# Design review: a minibinder against a Burkholderiales addiction module antidote protein

The starting design was a 64-residue, four-helix minibinder that lay with its first helix against the target, an addiction module antidote protein from Burkholderiales. The target sequence may represent a single domain of that protein.

Target: MKHTDWLNNKLKDDNFAAQYLTQAAQDLEPAVFIAALRHVVDARGGLAKVADVGNLSKASLYKAIPHSGQGNPTARTMFAALRASGLNLTFSAATQ

Starting design: MSNEDQYLIFLRVAGIALDVKGGTPREAIEEVAERFDNPEVVERAREFLRNDPEEVKEVLRELA

Predicted starting complex, target first:
């Protein structure tokens, strides 16, 4: 059984976090990606850092990117979370 | 990235999917397996499901 600290340490690794989010994004249910994004944020400075980087309130972030994945973040919020986490978006063509 | 790291990613995404969407551990693992581009990791996850289905449930819950 894995400790929470061990899992959070893995998400501090850039390649791990990037592939984790990429894999979570494959699910058609957006809540899966949003939950995964919240895990990465928590490992990389928390909502406080996202708020600072994006000039956003923590209250709005708590609702937008909850652990349940049941939020509806704006694109601005998602880019702030990724920037605060030190991650960039890249795109590839879908094969089908 | 190592197969061990990819396996951890696999299981954690399956755990989130189970937590968020409901359903069964088998469904969560098979959905991730359909899209995961590493046959060795996929086979390892399917073996885990076959051999230790109750342990799979606990591991996915812990990783969610």
């Amino acid at each position: 059984m894995k400790h929470t600290d061990w899992l959070n340490n893995k998400l501090k690794d850039d390649n791990f976090a990037a592939q984790y989010l990429t894999q979570a994004a494959q699910d058609l249910e957006p809540a899966v990606f949003i939950a995964a994004l919240r895990h990465v944020v928590d490992a990389r400075g928390g909502l406080a850092k996202v708020a600072d980087v994006g000039n956003l309130s923590k209250a709005s972030l708590y609702k937008a990117i909850p652990h349940s994945g049941q939020g509806n973040p704006t694109a601005r919020t998602m880019f702030a979370a990724l920037r605060a986490s030190g991650l960039n978006l890249t795109f590839s063509a879908a094969t089908q | 990235m190592s197969n061990e790291d990819q396996y951890l990613i696999f299981l954690r995404v399956a755990g989130i999917a189970l937590d968020v969407k409901g359903g069964t551990p088998r469904e969560a693992i098979e959905e991730v397996a359909e899209r995961f581009d590493n046959p060795e990791v996929v086979e390892r996850a399917r073996e885990f499901l076959r051999n230790d289905p109750e342990e799979v449930k606990e591991v996915l819950r812990e990783l969610a």

All structures and binding changes described here were predicted by computation, and none was observed in an experiment.

Along binder helix 1, Leu8, Ile9, Val13, Ile16 and Val20 formed a nonpolar stripe. It ran from target Trp6, Leu7 and Phe16, past Tyr20 and Gln23, to Ala31, Val32, Ala36 and His39. Salt bridges flanked it, joining binder Asp5 to target Lys10 and binder Lys21 to target Asp27. Helices 2 and 4 of the binder added contacts at the margins. Each step below was made on the baseline, meaning the best design up to that point, and was compared with it.

## Step 1: Glu43Arg

Binder Glu43, on helix 3, had no lasting contact with the target. With arginine in its place, the design ranked about level with the baseline, which was retained. The arginine found no partner either, so the charge reversal probably lay too far from the interface to matter.

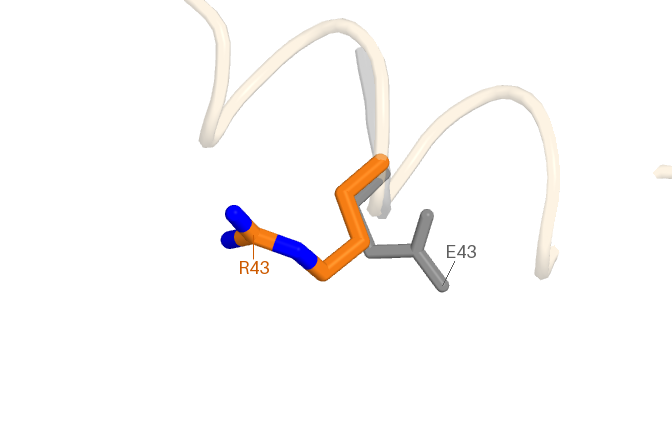
Binder Glu43Arg, with the old side chain in gray and the new in orange; target residues, blue in close-ups, are too distant to appear here. The close-ups each come from a single predicted structure, whose polar contacts are dashed; the text counts only contacts that most of the models share.

## Step 2: Lys57Glu

This edit reversed the charge of binder Lys57, a helix 4 residue that did not engage the target. Predicted binding was essentially unchanged, and the edit was not kept. Glutamate also stayed clear of the target, which likely explains the indifference.

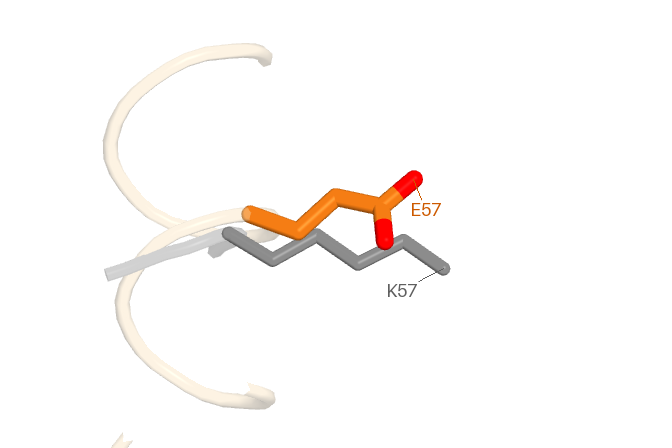
Binder Lys57Glu, with no target residue near enough to be shown.

## Step 3: Ile9Trp

Binder Ile9, nestled among target Phe16, Gln19, Tyr20 and Gln23, was replaced by tryptophan. The result was a far poorer predicted binder and was discarded. It could not be placed reliably on the target, so no new contacts could be assigned. The indole was plausibly too bulky for the space that isoleucine occupied.

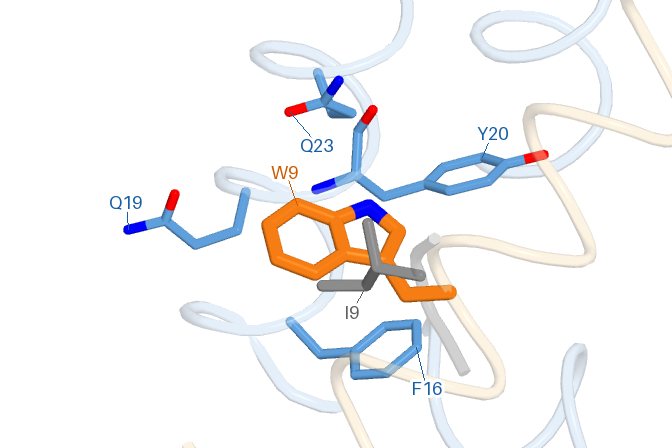
Binder Ile9Trp with target Phe16, Gln19, Tyr20 and Gln23.

## Step 4: Met1Arg

At the binder's N-terminus, Met1 rested against target Asn15, Phe16 and Gln19. Changing it to arginine was computed to be unfavorable, and methionine stayed. Arginine only grazed target Gln19, although binder Gln6 gained a hydrogen bond to that residue. The new bond apparently did not make up for losing methionine's nonpolar cover over the aromatic ring.

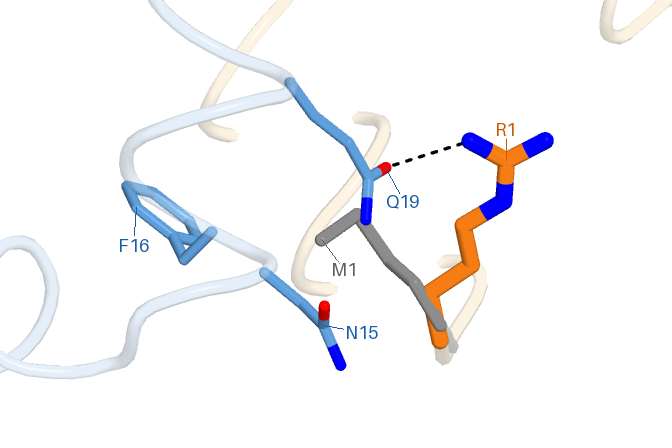
Binder Met1Arg beside target Asn15, Phe16 and Gln19.

## Step 5: Ile9Asp + Ile16Val + Glu62Phe

Three binder residues changed together. Ile9, in its site between target Phe16 and Gln23, became aspartate. Ile16, which met target Tyr20, Val32, Ala36 and His39, became valine, and Glu62, which only brushed target Met1, became phenylalanine. The modelled interface deteriorated sharply, and the baseline stood.

Asp9 kept only target Phe16 and Val16 only target Val32, while Phe62 reached target His3 and Leu7. Thinner packing along helix 1 probably outweighed the new contacts at the edge, though this step could not apportion the loss.

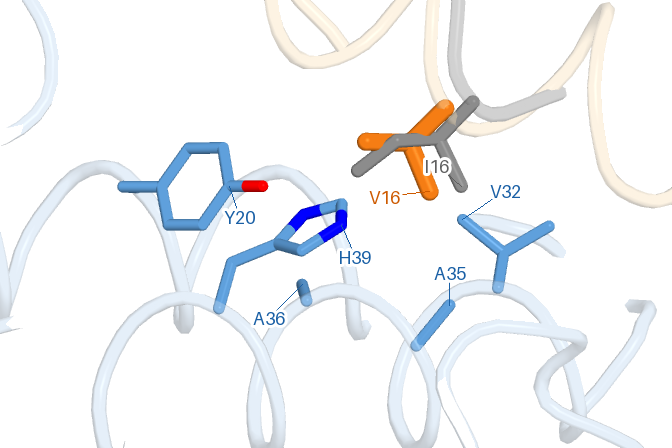
Binder Ile16Val with target Tyr20, Val32, Ala35, Ala36 and His39.

## Step 6: Val13Leu

Binder Val13 sat against target Tyr20, Gln23 and Ala24. Enlarging it by one carbon, to leucine, was predicted to diminish binding greatly, so valine remained.

Leucine touched the same target residues, but contacts shifted elsewhere. Binder Ile16 traded target Tyr20 for Ala35, binder Met1 left target Asn15, and binder Glu62 gained hydrogen bonds to target His3. These changes did not clearly account for so large a loss. One possibility is that the longer side chain pushed helix 1 out of a close fit.

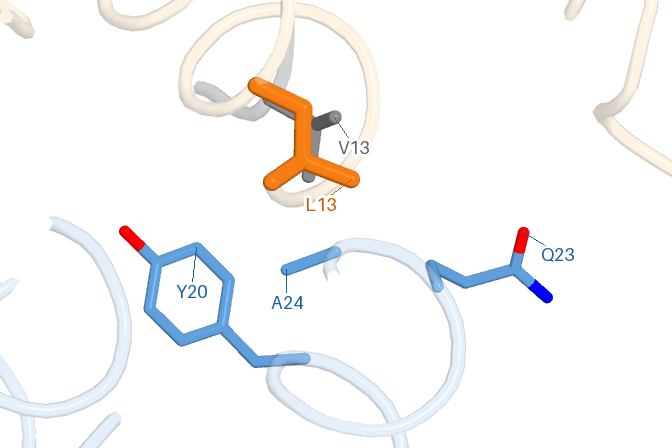
Binder Val13Leu against target Tyr20, Gln23 and Ala24.

## Step 7: Asp5Tyr + Lys21Arg + Arg35Thr

Tyrosine replaced binder Asp5, which paired with target Lys10 and touched Phe16. Arginine replaced binder Lys21, which lay along target Asp27 and Glu29, and threonine replaced binder Arg35, a neighbor of target Gln26. The combination ranked far worse and was dropped.

Tyr5 hydrogen-bonded to target Asp13 and the Phe16 backbone but gave up the salt bridge. Arg21 still paired with target Asp27, and Thr35 hydrogen-bonded to target Gln23. Meanwhile, binder Ile9 lost target Tyr20 and Gln23. The missing charge pair and looser central packing may both have contributed.

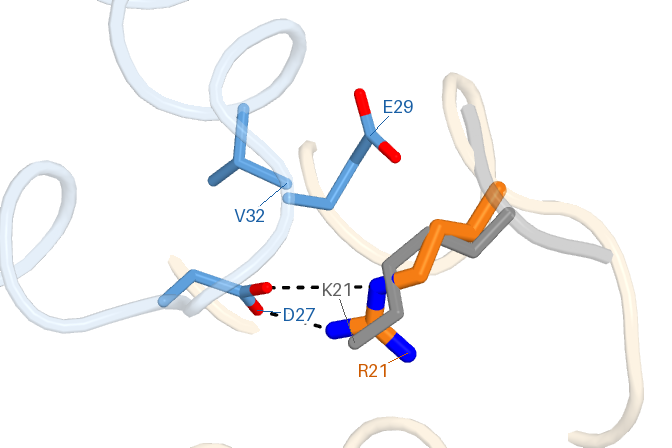
Binder Lys21Arg near target Asp27, Glu29 and Val32.

## Step 8: Ile16Arg + Glu31Arg + Leu63Glu

Arginines went in for binder Ile16, seated on the patch around target Val32 and Ala36, and binder Glu31, close to the like charge of target Asp27. Binder Leu63, which leaned on target Leu7, became glutamate. The set was computed to be strongly unfavorable and was not adopted.

Arg31 formed a salt bridge with target Asp27. However, Arg16 touched only target Ala35 and His39, and Glu63 scarcely reached the target. Putting charges at two nonpolar contacts likely cost more than the new pair could return.

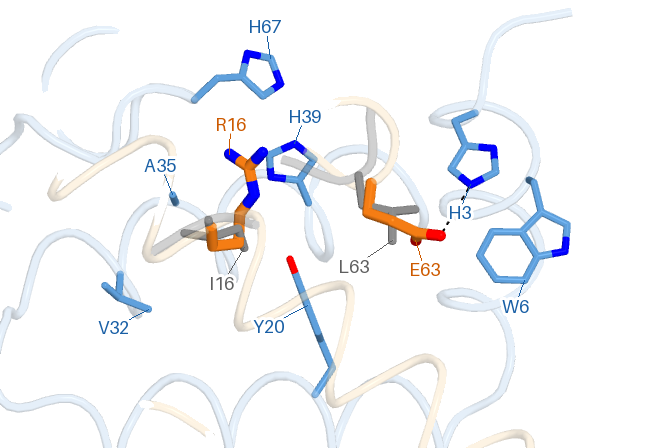
Binder Ile16Arg and Leu63Glu with target His3, Trp6, Tyr20, Val32, Ala35, His39 and His67.

## Step 9: Ile9Asp

Aspartate was now the sole change, replacing the binder isoleucine that contacted target Phe16, Gln19, Tyr20 and Gln23. The design ranked far below the baseline and was set aside. No dependable bound arrangement emerged. Burying a carboxylate beside aromatic rings strips it of water without offering a countercharge, a likely cause here. This edit alone could have sufficed for the large loss in step 5.

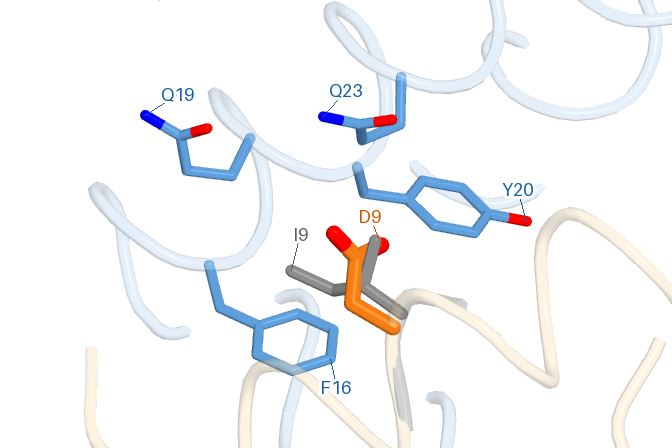
Binder Ile9Asp among target Phe16, Gln19, Tyr20 and Gln23.

## Step 10: Ala17Tyr

Binder Ala17, on helix 1, made only glancing contact with target Asp27 and Val32. Tyrosine there gave a poorer predicted binder, and alanine was retained.

The ring settled against target Leu28 and Val32, while binder Lys21 switched its salt bridge from target Asp27 to Glu29. Binder Arg35 also gained hydrogen bonds. The added bulk may have disturbed a better arrangement around target Asp27, although the contacts alone did not settle the matter.

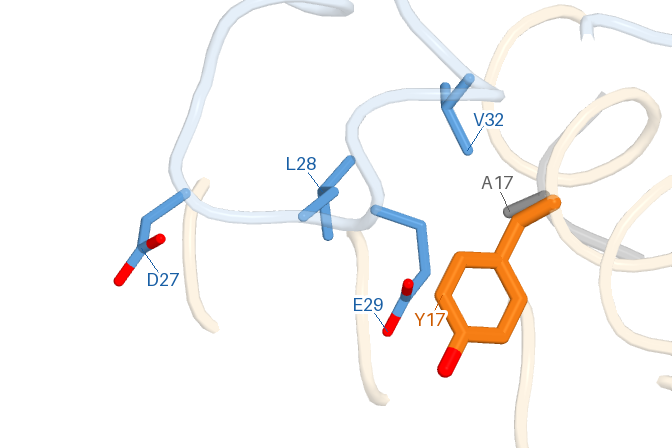
Binder Ala17Tyr with target Asp27, Leu28, Glu29 and Val32.

## Step 11: Ile16Trp

Tryptophan took the place of binder Ile16, which spanned target Tyr20, Val32, Ala36 and His39. The edit was predicted to diminish binding severely and went no further. The binder's position on the target became uncertain. As at position 9, a site suited to isoleucine seemed unable to accommodate a large, rigid ring.

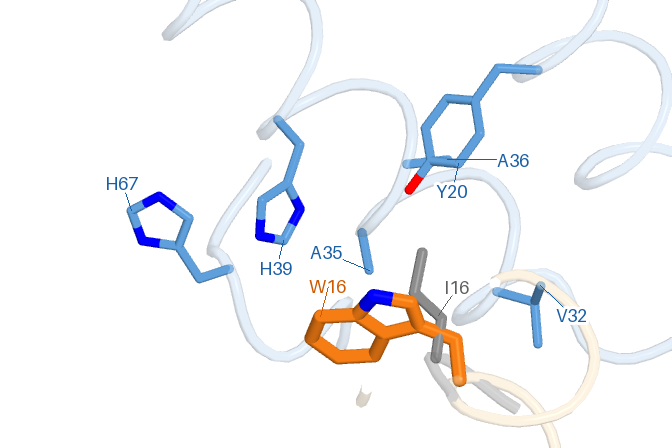
Binder Ile16Trp with target Tyr20, Val32, Ala35, Ala36, His39 and His67.

## Step 12: Leu63Val

Binder Leu63, touching target Leu7 from the end of helix 4, was shortened to valine. The edit was computed to be roughly neutral, leaving the baseline in place. Valine just skimmed target Leu7, while binder Arg35 gained a salt bridge to target Asp27 and binder Arg12 stopped packing against target His39. This peripheral site apparently tolerated a smaller nonpolar residue.

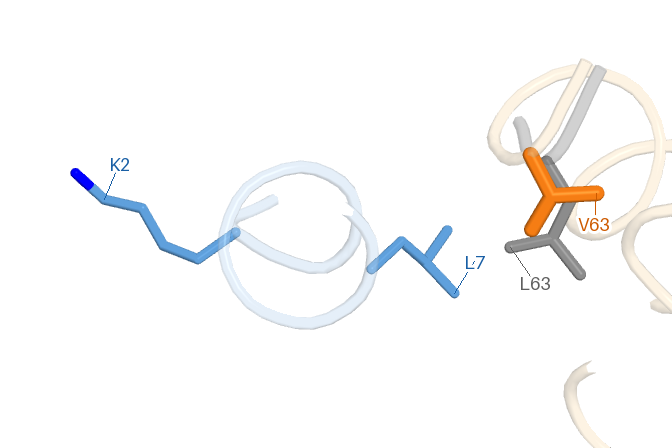
Binder Leu63Val near target Lys2 and Leu7.

## Step 13: Asp5Glu + Val13Thr + Arg35Asp

Binder Asp5, the partner of target Lys10, was lengthened to glutamate. Binder Val13, against target Tyr20, Gln23 and Ala24, became threonine, and binder Arg35, against target Gln26, became aspartate. The modelled interface deteriorated greatly, and none of the edits was carried forward.

Glu5 preserved the salt bridge and Asp35 still met target Gln26, but Thr13 retained only target Gln23. A hydroxyl in the nonpolar stripe was one plausible cause, and another acid near target Asp27 was a second.

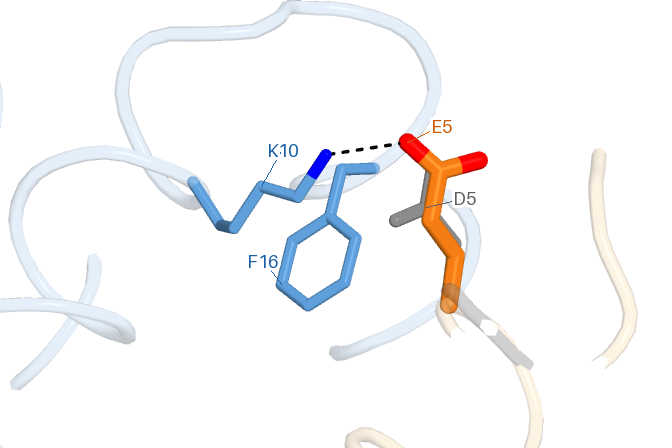
Binder Asp5Glu with target Lys10 and Phe16.

## Step 14: Arg12Gly + Val32Leu + Leu63Lys

Binder Arg12, on helix 1, lay against target Tyr20 and hydrogen-bonded to target His39; it became glycine. Binder Val32, on helix 2 and hardly reaching target Gln23, became leucine. Binder Leu63, on target Leu7, became lysine. Together the edits were predicted to boost binding, and this design became the baseline.

Gly12 and Leu32 made only faint contact with target Tyr20 and Gln23, respectively, and Lys63 rested on target Trp6. Binder Arg35 gained a salt bridge to target Asp27 and binder Glu62 a backbone hydrogen bond to target Trp6, but binder Leu8 lost target Leu7 and binder Ile9 lost target Tyr20. These contacts offered no clear explanation. Removing the long arginine may have eased crowding, or Leu32 may have helped seat the helices, but neither was tested alone.

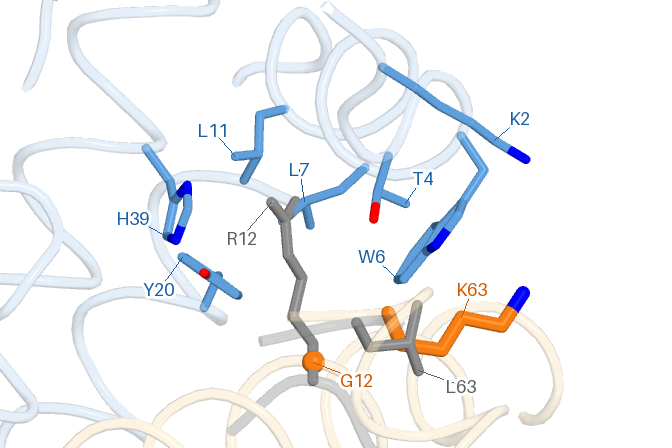
Binder Arg12Gly and Leu63Lys with target residues including Trp6, Leu7, Tyr20 and His39.

## Step 15: Lys63Leu

Binder Lys63, now against target Trp6, was returned to leucine. The modelled interface improved, making this the new baseline, with Gly12 and Leu32 retained.

Leucine contacted target His3 and Leu7. Binder Leu8 and Ile9 recovered target Leu7 and Tyr20, respectively, although binder Ile16 lost Tyr20. A nonpolar side chain seemed to suit this site better than a charged one, consistent with the tolerance of valine. The gain in step 14 had therefore probably come despite the lysine.

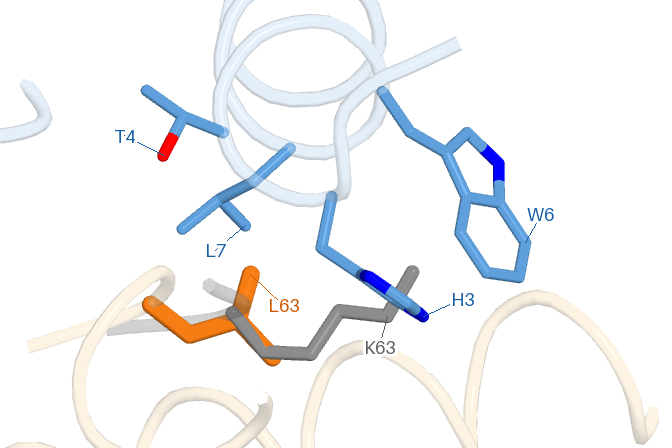
Binder Lys63Leu with target His3, Thr4, Trp6 and Leu7.

## Step 16: Ile9Phe

Phenylalanine replaced binder Ile9 amid target Phe16, Gln19, Tyr20 and Gln23. The design ranked far worse, and isoleucine stayed. The ring met the same target residues, and only the contact between binder Val20 and target Glu29 disappeared, hardly enough to explain the drop. Taken with tryptophan and aspartate, the result suggested that the site needed a compact shape as well as nonpolar character.

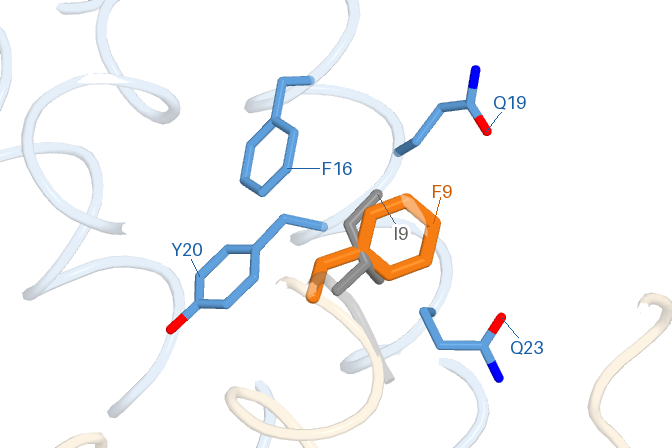
Binder Ile9Phe against target Phe16, Gln19, Tyr20 and Gln23.

## The final design: Arg12Gly + Val32Leu

The best design came from step 15. It was a far better predicted binder than the starting design, and its interface was modelled with confidence.

Final sequence: MSNEDQYLIFLGVAGIALDVKGGTPREAIEELAERFDNPEVVERAREFLRNDPEEVKEVLRELA

The helix 1 stripe and its flanking salt bridges remained. Binder Leu32 now packed against target Gln23, and binder Arg35 paired with target Asp27. Binder Val59, Glu62 and Leu63 gathered around target His3, and the backbone of binder Ala64 hydrogen-bonded to target His39.

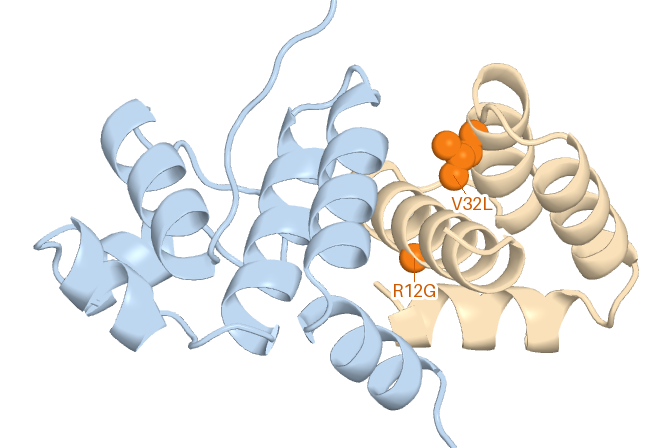
The final complex, with the target in pale blue, the binder in pale orange and the changes from the start, Arg12Gly and Val32Leu, as orange spheres.

## What this target wants from a binder

The predictions favored compact aliphatic side chains at the center of the interface: binder Ile9 against target Phe16 and Tyr20, binder Val13 against target Tyr20 and Ala24, and binder Ile16 against target Val32 and Ala36. Every larger replacement tried at these positions fared much worse, as did aspartate at 9. Threonine at 13 and valine or arginine at 16 were also suspect, though tested only alongside other edits.

At the margins, the predictions favored methionine over arginine at binder position 1, alanine over tyrosine at 17, and a nonpolar residue at 63. The best design kept binder Asp5 and Lys21 opposite target Lys10 and Asp27, and gained from glycine at 12 and leucine at 32 as a pair. Charge reversals away from the interface made little computed difference, and new polar contacts did not rescue designs that put extra bulk or charge into the central stripe.